# Mutating an antibody Fv against ribonuclease H

The target was ribonuclease H from a Planctomycetota bacterium: MTATKYCIWTDGACRGNPGHGGWAYIIRADDGTEDVCYDYDPSTTNNRMELTAVLEALRSIPEGSSAQLFSDSQYVVKGMSQWVAGWQKRNWRKADGKPVLNDDIWKRLVEIASSRKIQWNWVEAHAGQVENERCDALANRAIDEAP

The starting Fv had a heavy chain (HC) and a light chain (LC), each numbered sequentially: VH: QVQLQQSDAELVKPGASVKISCKASGYTSSYYYMHWVKQKPEQGLEWIGYIYLYDGKTKYNEKFKGKATLTADKSSSTAYMQLNSLTSEDSAVYFCKMWVGGYWGQGTTLTVSS VL: DIVMTQSQKFMSTSLGNRVSVTCKASQNIGSFLAWFQQKPGQSPKTLIYSASSRASGVPDRFTGSGSGTDFTLTINNVQSEDLAEYFCQQYISYSRTFGGGTKLEIK

Co-folded model of the target and the binder:
């Protein structure tokens, strides 16, 4: 039809907290094509890398498209499915009045996700899910290849 | 569906510059990477680099740094590749390509002849 | 750069036969390997991604196998329309590289 359907796998890795981090995604279109992307951040956290992987993956698919997104981050999946509505209502403040951590990335992610139809799927890390393991390898490759 | 339309074949003299365009039609987003690939007759394919249409971020094959400059106009969904200081070694067919989605442009033949 | 080597430049076969095109990577690329078909005067077309997964619309007589450094594209029951050049390509690195190509001729 008119909208391409995507499957997306994302992963973030960080050596230390904060520390050297990497993020990666694998995108597969329903026409049977696939691409990957990964990058390095010298000083970051695992949650920031998990969020960045998702943001960059969604940035690479068209407005209006449908996707199944797979992440081993409960932070990402619960954030998008449960928490962001409340955060938006409270102008990105938590219930106790403190600022939402990583709101700089969350705001961008919510904005780009709003023009797509995303099904958010949690997958167990290191449990034999082939695409998740491929993605984990890329995130670690980003760190290993960094200057 | 999605079509990548490249500009017409070019015949140019050594030392000149050329700018090849690639317009995506049937695609309503600027959220994509456009890749460029060089193919010489009877030779393989060489990846030149990519540009992200939305923000203009680029990456280049080291071999083509200084030779190729990638730009884009996201409002018209058009990517551009400028090739500088042309020599006969730049004579080739140049393709634009979206990797995700499997779309290739039709190719633009560049002939550099004195 | 990751060097992709296709050791046979030309292959010749008959209709209905089986042919195997090989590709070797200079370093481990996992399964991040694609195969392309290019017919004369046309743009390349993706046949295989992820080393062994067929792209949409590709006949099941095309199969990909291998991982790491050694990869094979197998064409079973070769048809006249399979007259083309076949390229492997790694996409684990942002600097994508291609094999030199294998031209398939049909007697």
């Amino acid at each position: 039809m008119t909208a391409t359907k995507y499957c997306i796998w994302t992963d973030g890795a960080c050596r230390g907290n904060p520390g050297h981090g990497g993020w990666a995604y694998i995108i597969r279109a329903d026409d049977g094509t696939e691409d990957v992307c990964y990058d390095y951040d010298p000083s970051t956290t695992n949650n920031r890398m998990e969020l960045t992987a998702v943001l960059e993956a969604l940035r690479s698919i068209p407005e209006g498209s449908s996707a199944q997104l797979f992440s081993d981050s409960q932070y990402v999946v619960k954030g998008m499915s449960q928490w962001v509505a409340g955060w938006q209502k409270r102008n990105w403040r938590k219930a106790d009045g403190k600022p939402v951590l990583n709101d700089d990335i969350w705001k961008r992610l919510v904005e780009i996700a709003s023009s797509r139809k995303i099904q958010w799927n949690w997958v167990e890390a290191h449990a034999g899910q082939v695409e998740n393991e491929r993605c984990d390898a890329l995130a670690n490759r980003a760190i290993d290849e960094a200057p | 569906q999605v079509q990548l339309q490249q500009s017409d074949a070019e015949l140019v003299k050594p030392g000149a510059s050329v700018k090849i365009s690639c317009k995506a039609s049937g695609y309503t987003s600027s959220y994509y990477y456009m890749h460029w690939v060089k193919q010489k007759p009877e030779q393989g394919l060489e990846w030149i680099g990519y540009i992200y249409l939305y923000d203009g971020k680029t990456k280049y094959n080291e071999k083509f740094k200084g030779k190729a400059t990638l730009t884009a106009d996201k409002s018209s969904s058009t990517a551009y590749m400028q090739l500088n200081s042309l020599t006969s070694e730049d004579s080739a067919v140049y393709f634009c390509k979206m990797w995700v989605g499997g779309y290739w442009g039709q190719g633009t033949t560049l002939t550099v002849s004195s | 750069d990751i060097v992709m080597t296709q050791s046979q430049k030309f292959m010749s076969t008959s209709l209905g036969n089986r042919v195997s095109v090989t590709c070797k990577a200079s370093q481990n690329i996992g399964s991040f390997l694609a195969w392309f078909q290019q017919k004369p005067g046309q743009s390349p077309k993706t046949l295989i991604y992820s080393a062994s997964s067929r792209a949409s619309g590709v006949p099941d007589r095309f199969t990909g196998s291998g991982s790491g450094t050694d990869f094979t594209l197998t064409i079973n029951n070769v048809q006249s329309e399979d007259l083309a050049e076949y390229f492997c390509q790694q996409y684990i690195s942002y600097s994508r590289t291609f094999g030199g190509g294998t031209k398939l001729e049909i007697k």

All structures and binding effects described here came from computation, not measurement.

## LC A55I

The LC A55I mutant was predicted to bind about as well as the starting design, which remained the reference. LC Ala55, in CDR-L2, had only grazed target Asp31 and Gly32. The larger isoleucine packed against target Gly32 and Thr33, but this added contact brought no evident benefit.

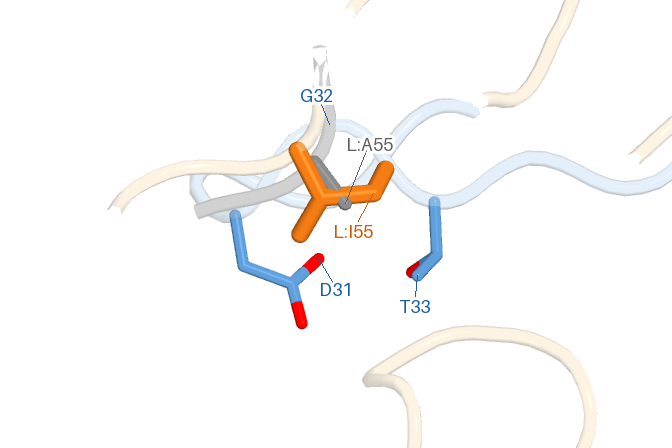
LC A55I is shown with the old side chain in gray, the new one in orange, and target Asp31, Gly32 and Thr33 in blue. The close-ups each come from a single predicted structure, whose polar contacts are dashed; some don't hold up in repeat predictions, and the text doesn't count them.

## HC Y31N and LC Y49K

For HC Y31N with LC Y49K, predicted binding moved sharply downward. HC Tyr31, in CDR-H1, had rested against target Arg59 and Ile112, and the framework residue LC Tyr49 against target Arg28, Gly32 and Glu34. The mutant could not be placed reliably on the target. Removing two aromatic surfaces may have been too costly, but the share of each was unknown.

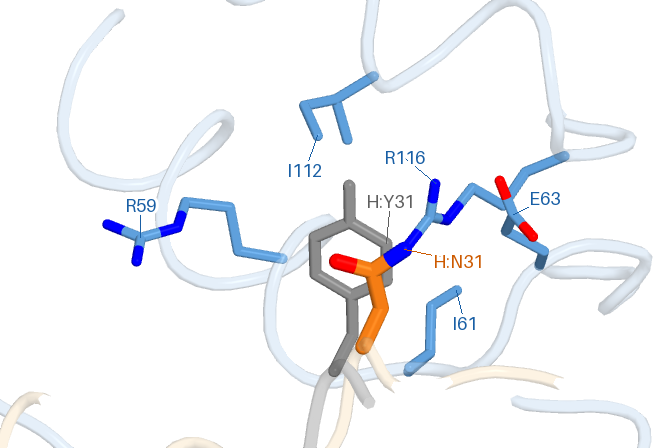
HC Y31N is shown with target Arg59, Glu63, Ile112 and Arg116.

## LC S50M

The computed verdict on LC S50M was a large loss of binding. LC Ser50, in CDR-L2, had formed hydrogen bonds with target Glu34 and Arg134, and no dependable complex emerged with methionine. A long, nonpolar side chain presumably fitted poorly where a small hydroxyl had engaged two charged groups.

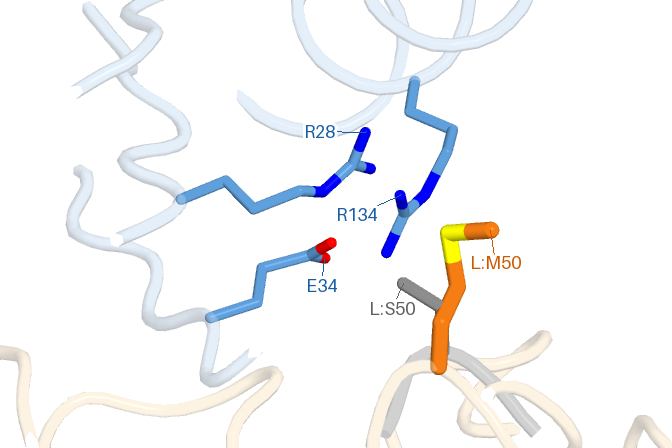
LC S50M is shown with target Arg28, Glu34 and Arg134.

## HC Y31E and LC Y49H

Together, HC Y31E and LC Y49H were predicted to be roughly neutral for binding, and neither was kept. HC Glu31 exchanged the tyrosine's packing for a salt bridge with target Arg116. LC His49 preserved the contacts with target Arg28, Gly32 and Glu34 and added a hydrogen bond to that glycine's backbone. The contrast with the asparagine and lysine pair suggested that these tyrosines could be replaced if their contacts were retained or compensated.

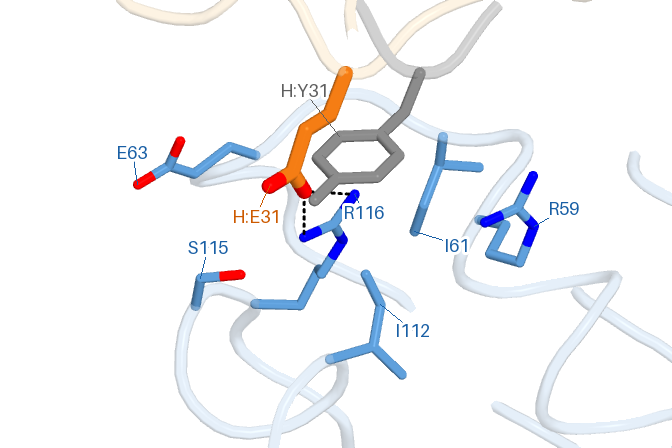
HC Y31E is shown with target Arg59, Ile112, Ser115 and Arg116.

## HC W99D

Taking on HC W99D cost the binder much of its predicted binding. HC Trp99, in CDR-H3, had lain against target Asp35, whereas the mutant had no trustworthy binding geometry. Aspartate removed a broad nonpolar surface and would have set one carboxylate near another, a likely source of repulsion.

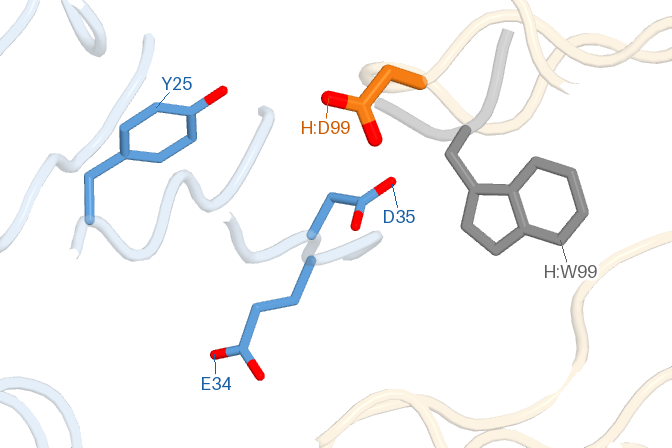
HC W99D is shown with target Tyr25, Glu34 and Asp35.

## LC S50H

With LC S50H in place, the binder fell far short of the reference in predicted binding, and its position on the target became uncertain. Histidine can form hydrogen bonds, yet it was no substitute for the serine that had bonded to target Glu34 and Arg134. Alongside the methionine result, this pointed to a limit on size.

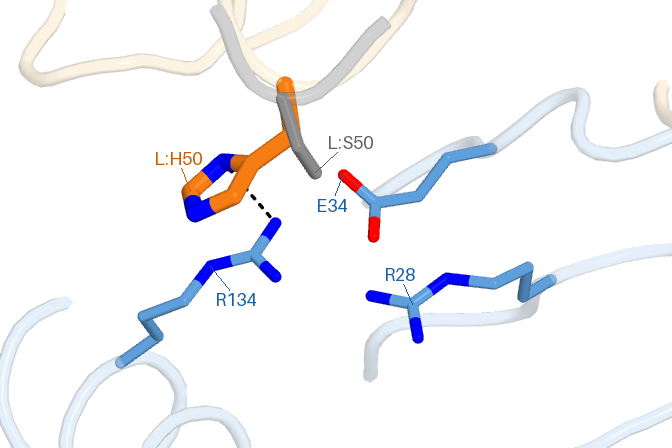
LC S50H is shown with target Arg28, Glu34 and Arg134.

## HC Y52N

The HC Y52N mutant was expected to bind about as well as the reference and was not adopted. HC Tyr52, in CDR-H2, had packed against target Arg59 and hydrogen-bonded to its backbone, while the shorter asparagine scarcely reached it. HC Tyr31 also lost its packing, and HC Trp99 gained contact with target Ile27. These changes did not readily explain the even outcome.

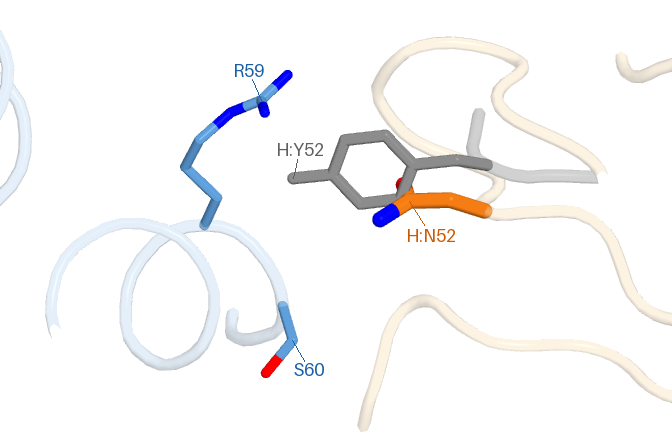
HC Y52N is shown with target Arg59 and Ser60.

## LC F32L and LC S50P

For LC F32L with LC S50P, the direction of predicted binding was steeply downward. LC Phe32, in CDR-L1, had covered a largely nonpolar patch formed by target Ile26, Val36, Arg134 and Leu138. Leucine offered less surface, while proline removed the hydroxyl of LC Ser50 and would have constrained its loop. No reliable complex was obtained, and either mutation could have been responsible.

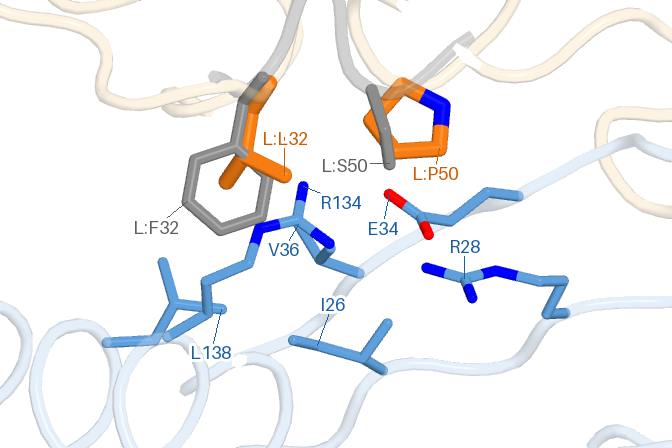
LC F32L and LC S50P are laid onto the reference's pose, with target Ile26, Glu34, Val36, Arg134 and Leu138.

## LC Y91W

The prediction for LC Y91W was a severe loss of binding. LC Tyr91, in CDR-L3, had packed against target Glu34 and Val36 and hydrogen-bonded to the glutamate. The mutant's placement was unresolved. An aromatic ring alone was apparently insufficient, perhaps because the indole was too bulky or could not reproduce the hydroxyl's bond.

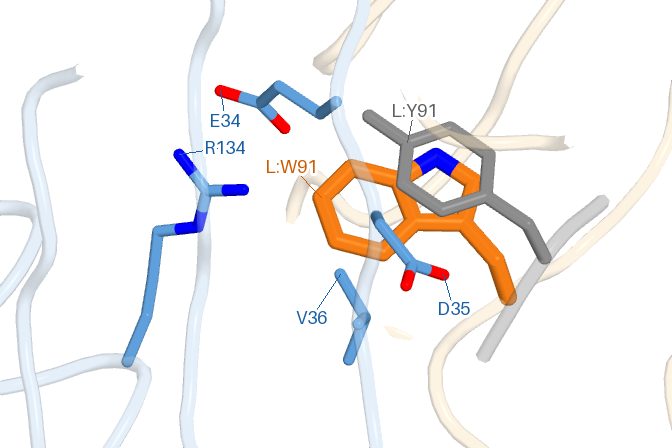
LC Y91W is shown with target Glu34, Asp35, Val36 and Arg134.

## HC V100I

HC V100I was predicted to benefit binding, and this mutant became the reference. HC Val100, in CDR-H3, had contacted target Tyr6 and Asp35. Isoleucine packed against target Tyr6 and Ile27, and its backbone hydrogen-bonded to target Thr33, although HC Tyr33 lost contact with target Ser60. The extra carbon probably improved the fit against nonpolar side chains on the target's strands while preserving valine's branched shape.

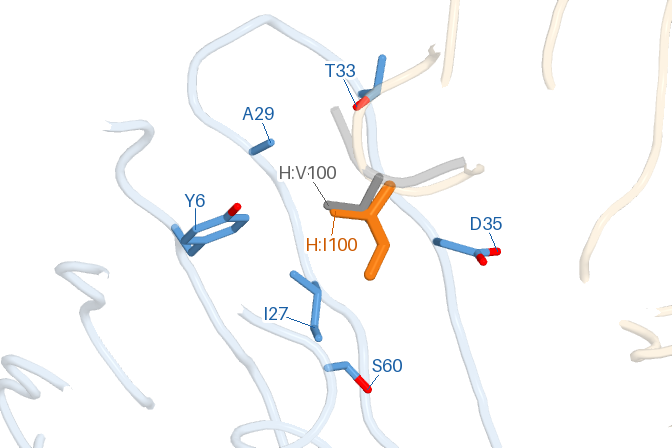
HC V100I is shown with target Tyr6, Ile27, Thr33 and Asp35.

## HC I100R and LC A55S

Giving the new reference HC I100R and LC A55S resulted in weaker predicted binding. HC Arg100 still packed against target Tyr6 and Ile27, and it added a salt bridge to target Asp35 and a hydrogen bond to target Ser60. LC Ser55 bonded to the backbone of target Gly32, which alanine had only brushed. The new bonds may not have repaid the cost of stripping water from polar groups, though neither mutation was tested alone.

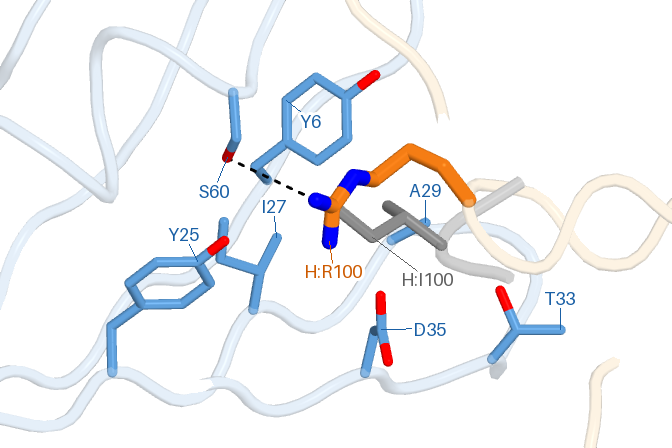
HC I100R is shown with target Tyr6, Ile27, Asp35 and Ser60.

## HC D55Q

With HC D55Q, the binder underperformed the reference in modelled binding. HC Asp55, in CDR-H2, had formed a salt bridge with target Arg59, which the neutral glutamine hardly touched. HC Tyr31 also lost contact with that arginine and gained one with target Arg116. Loss of the charge pair was the simplest explanation.

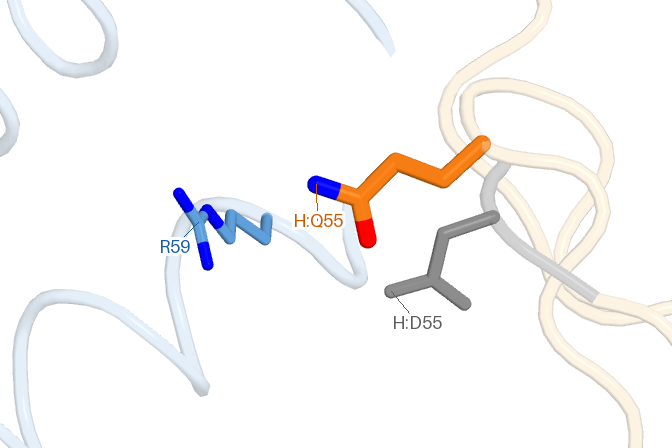
HC D55Q is shown with target Arg59.

## HC S29F

The HC S29F mutant was predicted to bind less well than the reference. HC Ser29, in CDR-H1, had sat against Pro62 in a target loop, but phenylalanine found no lasting contact. The backbone bond from HC Ile100 to target Thr33 also disappeared. The site seemed to offer no pocket for a large ring.

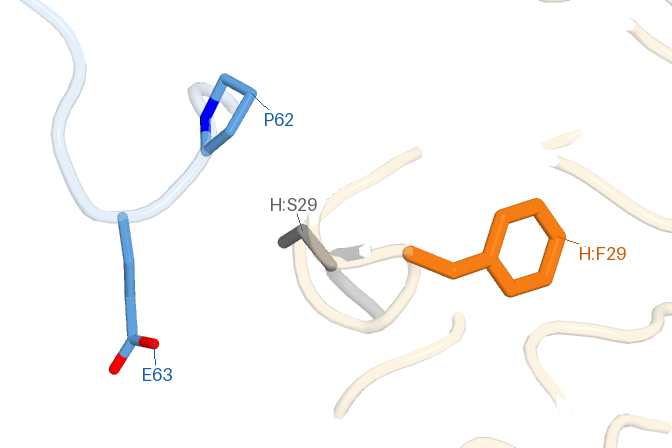
HC S29F is shown with target Pro62 and Glu63.

## HC Y52N on the HC V100I background

When HC Y52N was made in the reference carrying HC Ile100, predicted binding dropped sharply. Asparagine lost the tyrosine's hold on target Arg59 and made no stable contact of its own, while HC Tyr31 parted from target Arg59, Glu63 and Ile112. Similar losses had been tolerated in the starting design, so the contacts did not fully explain the difference. A mutation that appeared neutral in one background had not stayed neutral in another.

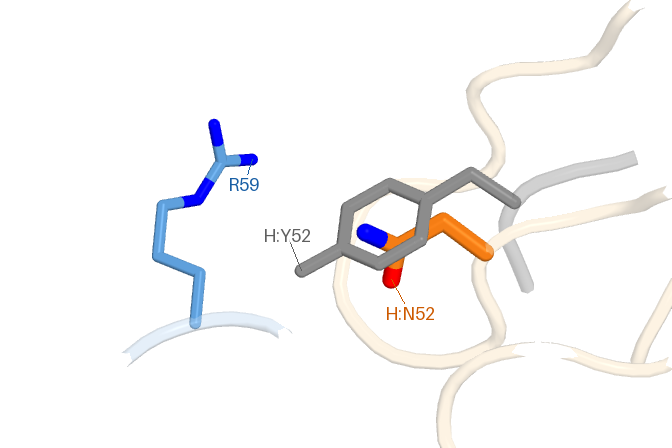
HC Y52N is shown with target Arg59.

## HC Y52F and LC S93N

The computed verdict on HC Y52F with LC S93N was a loss of binding. HC Phe52 still lay against target Arg59 but made no hydrogen bond to its backbone. In CDR-L3, LC Asn93 packed against target Tyr38, which serine had only skimmed. The missing tyrosine hydroxyl was a plausible cause, but its effect could not be separated from that of the LC mutation.

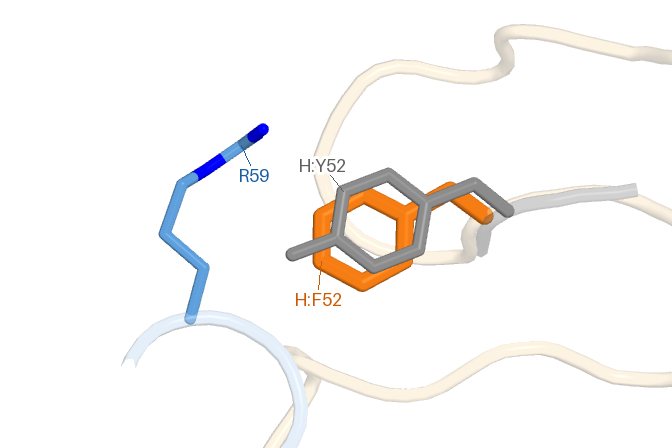
HC Y52F is shown with target Arg59.

## HC Y54H and HC W99I

HC Y54H and HC W99I were together predicted to be beneficial for binding, and both were carried into the reference. In CDR-H2, HC His54 remained at the fringe of target Arg59, as tyrosine had been. HC Ile99 kept the tryptophan's contact with target Asp35. Nearby, HC Ile100 gained packing against target Glu34, and the backbone bond to target Thr33 passed from HC Ile100 to HC Gly101. CDR-H3 may have settled more comfortably, but the gain could be assigned only to the pair.

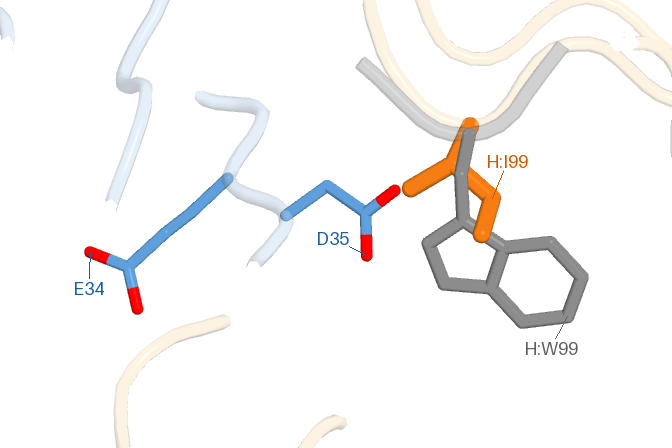
HC W99I is shown with target Glu34 and Asp35.

## HC Y52K

Adding HC Y52K to this reference led to weaker predicted binding. Lysine formed a salt bridge with target Glu56 in place of the tyrosine's packing and hydrogen bond at target Arg59. HC Tyr31 also lost contact with target Glu63 and Ile112, and HC Ile100 with target Glu34. The new charge pair apparently did not make up for these losses.

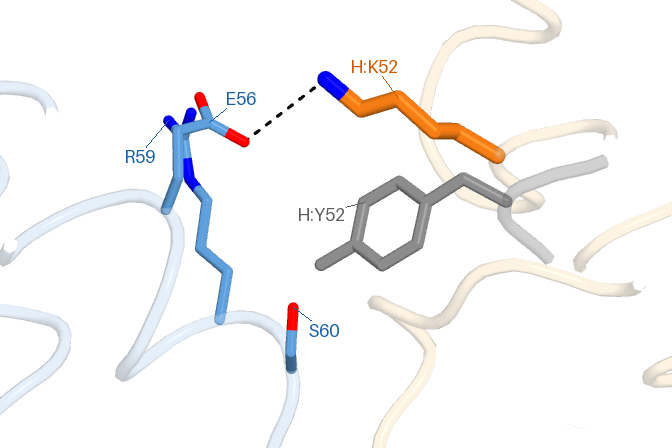
HC Y52K is shown with target Glu56, Arg59 and Ser60.

## HC Y54H, W99I and V100I combined

The best design carried HC Y54H, W99I and V100I with an unchanged LC. Its complex was modelled with confidence, and it was predicted to bind far better than the starting Fv.

Its sequence was: VH: QVQLQQSDAELVKPGASVKISCKASGYTSSYYYMHWVKQKPEQGLEWIGYIYLHDGKTKYNEKFKGKATLTADKSSSTAYMQLNSLTSEDSAVYFCKMIIGGYWGQGTTLTVSS VL: DIVMTQSQKFMSTSLGNRVSVTCKASQNIGSFLAWFQQKPGQSPKTLIYSASSRASGVPDRFTGSGSGTDFTLTINNVQSEDLAEYFCQQYISYSRTFGGGTKLEIK

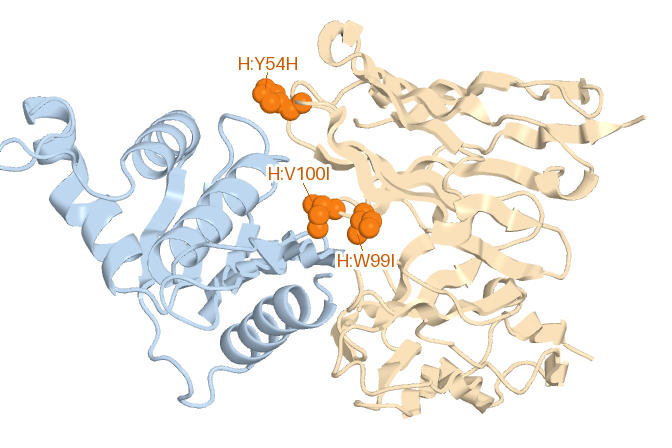
The final complex is shown with the target in pale blue, the binder in pale orange and the mutated side chains as orange spheres.

## What the target wanted from a binder

Along the target's strands, the predictions favored branched, nonpolar side chains in CDR-H3. In the best design, HC Ile99 lay against target Asp35 and HC Ile100 against target Ile27, Glu34 and Asp35, while the HC Gly101 backbone bonded to target Thr33. Of the retained mutations, only HC V100I showed a predicted benefit in isolation.

Around target Glu34, Val36 and Arg134, they favored the original LC residues: an aromatic Phe32, a small hydrogen-bonding Ser50, and Tyr91 with its ring and hydroxyl. A ring at LC position 49 covered target Arg28 and Gly32, and LC Arg96, never varied, paired with target Asp35.

At the helix bearing target Arg59, they favored tyrosine at HC position 52 and a negative charge at HC position 55, accompanied by the packing of HC Tyr31 and a small HC Ser29 beside target Pro62.

The predictions argued against aspartate at HC position 99, extra bulk at LC positions 50 and 91 or HC position 29, and giving up the hold on target Arg59. No mutant whose new side chain formed a salt bridge surpassed its reference, which suggested that close fit and the preservation of existing polar contacts mattered more than added charge pairs.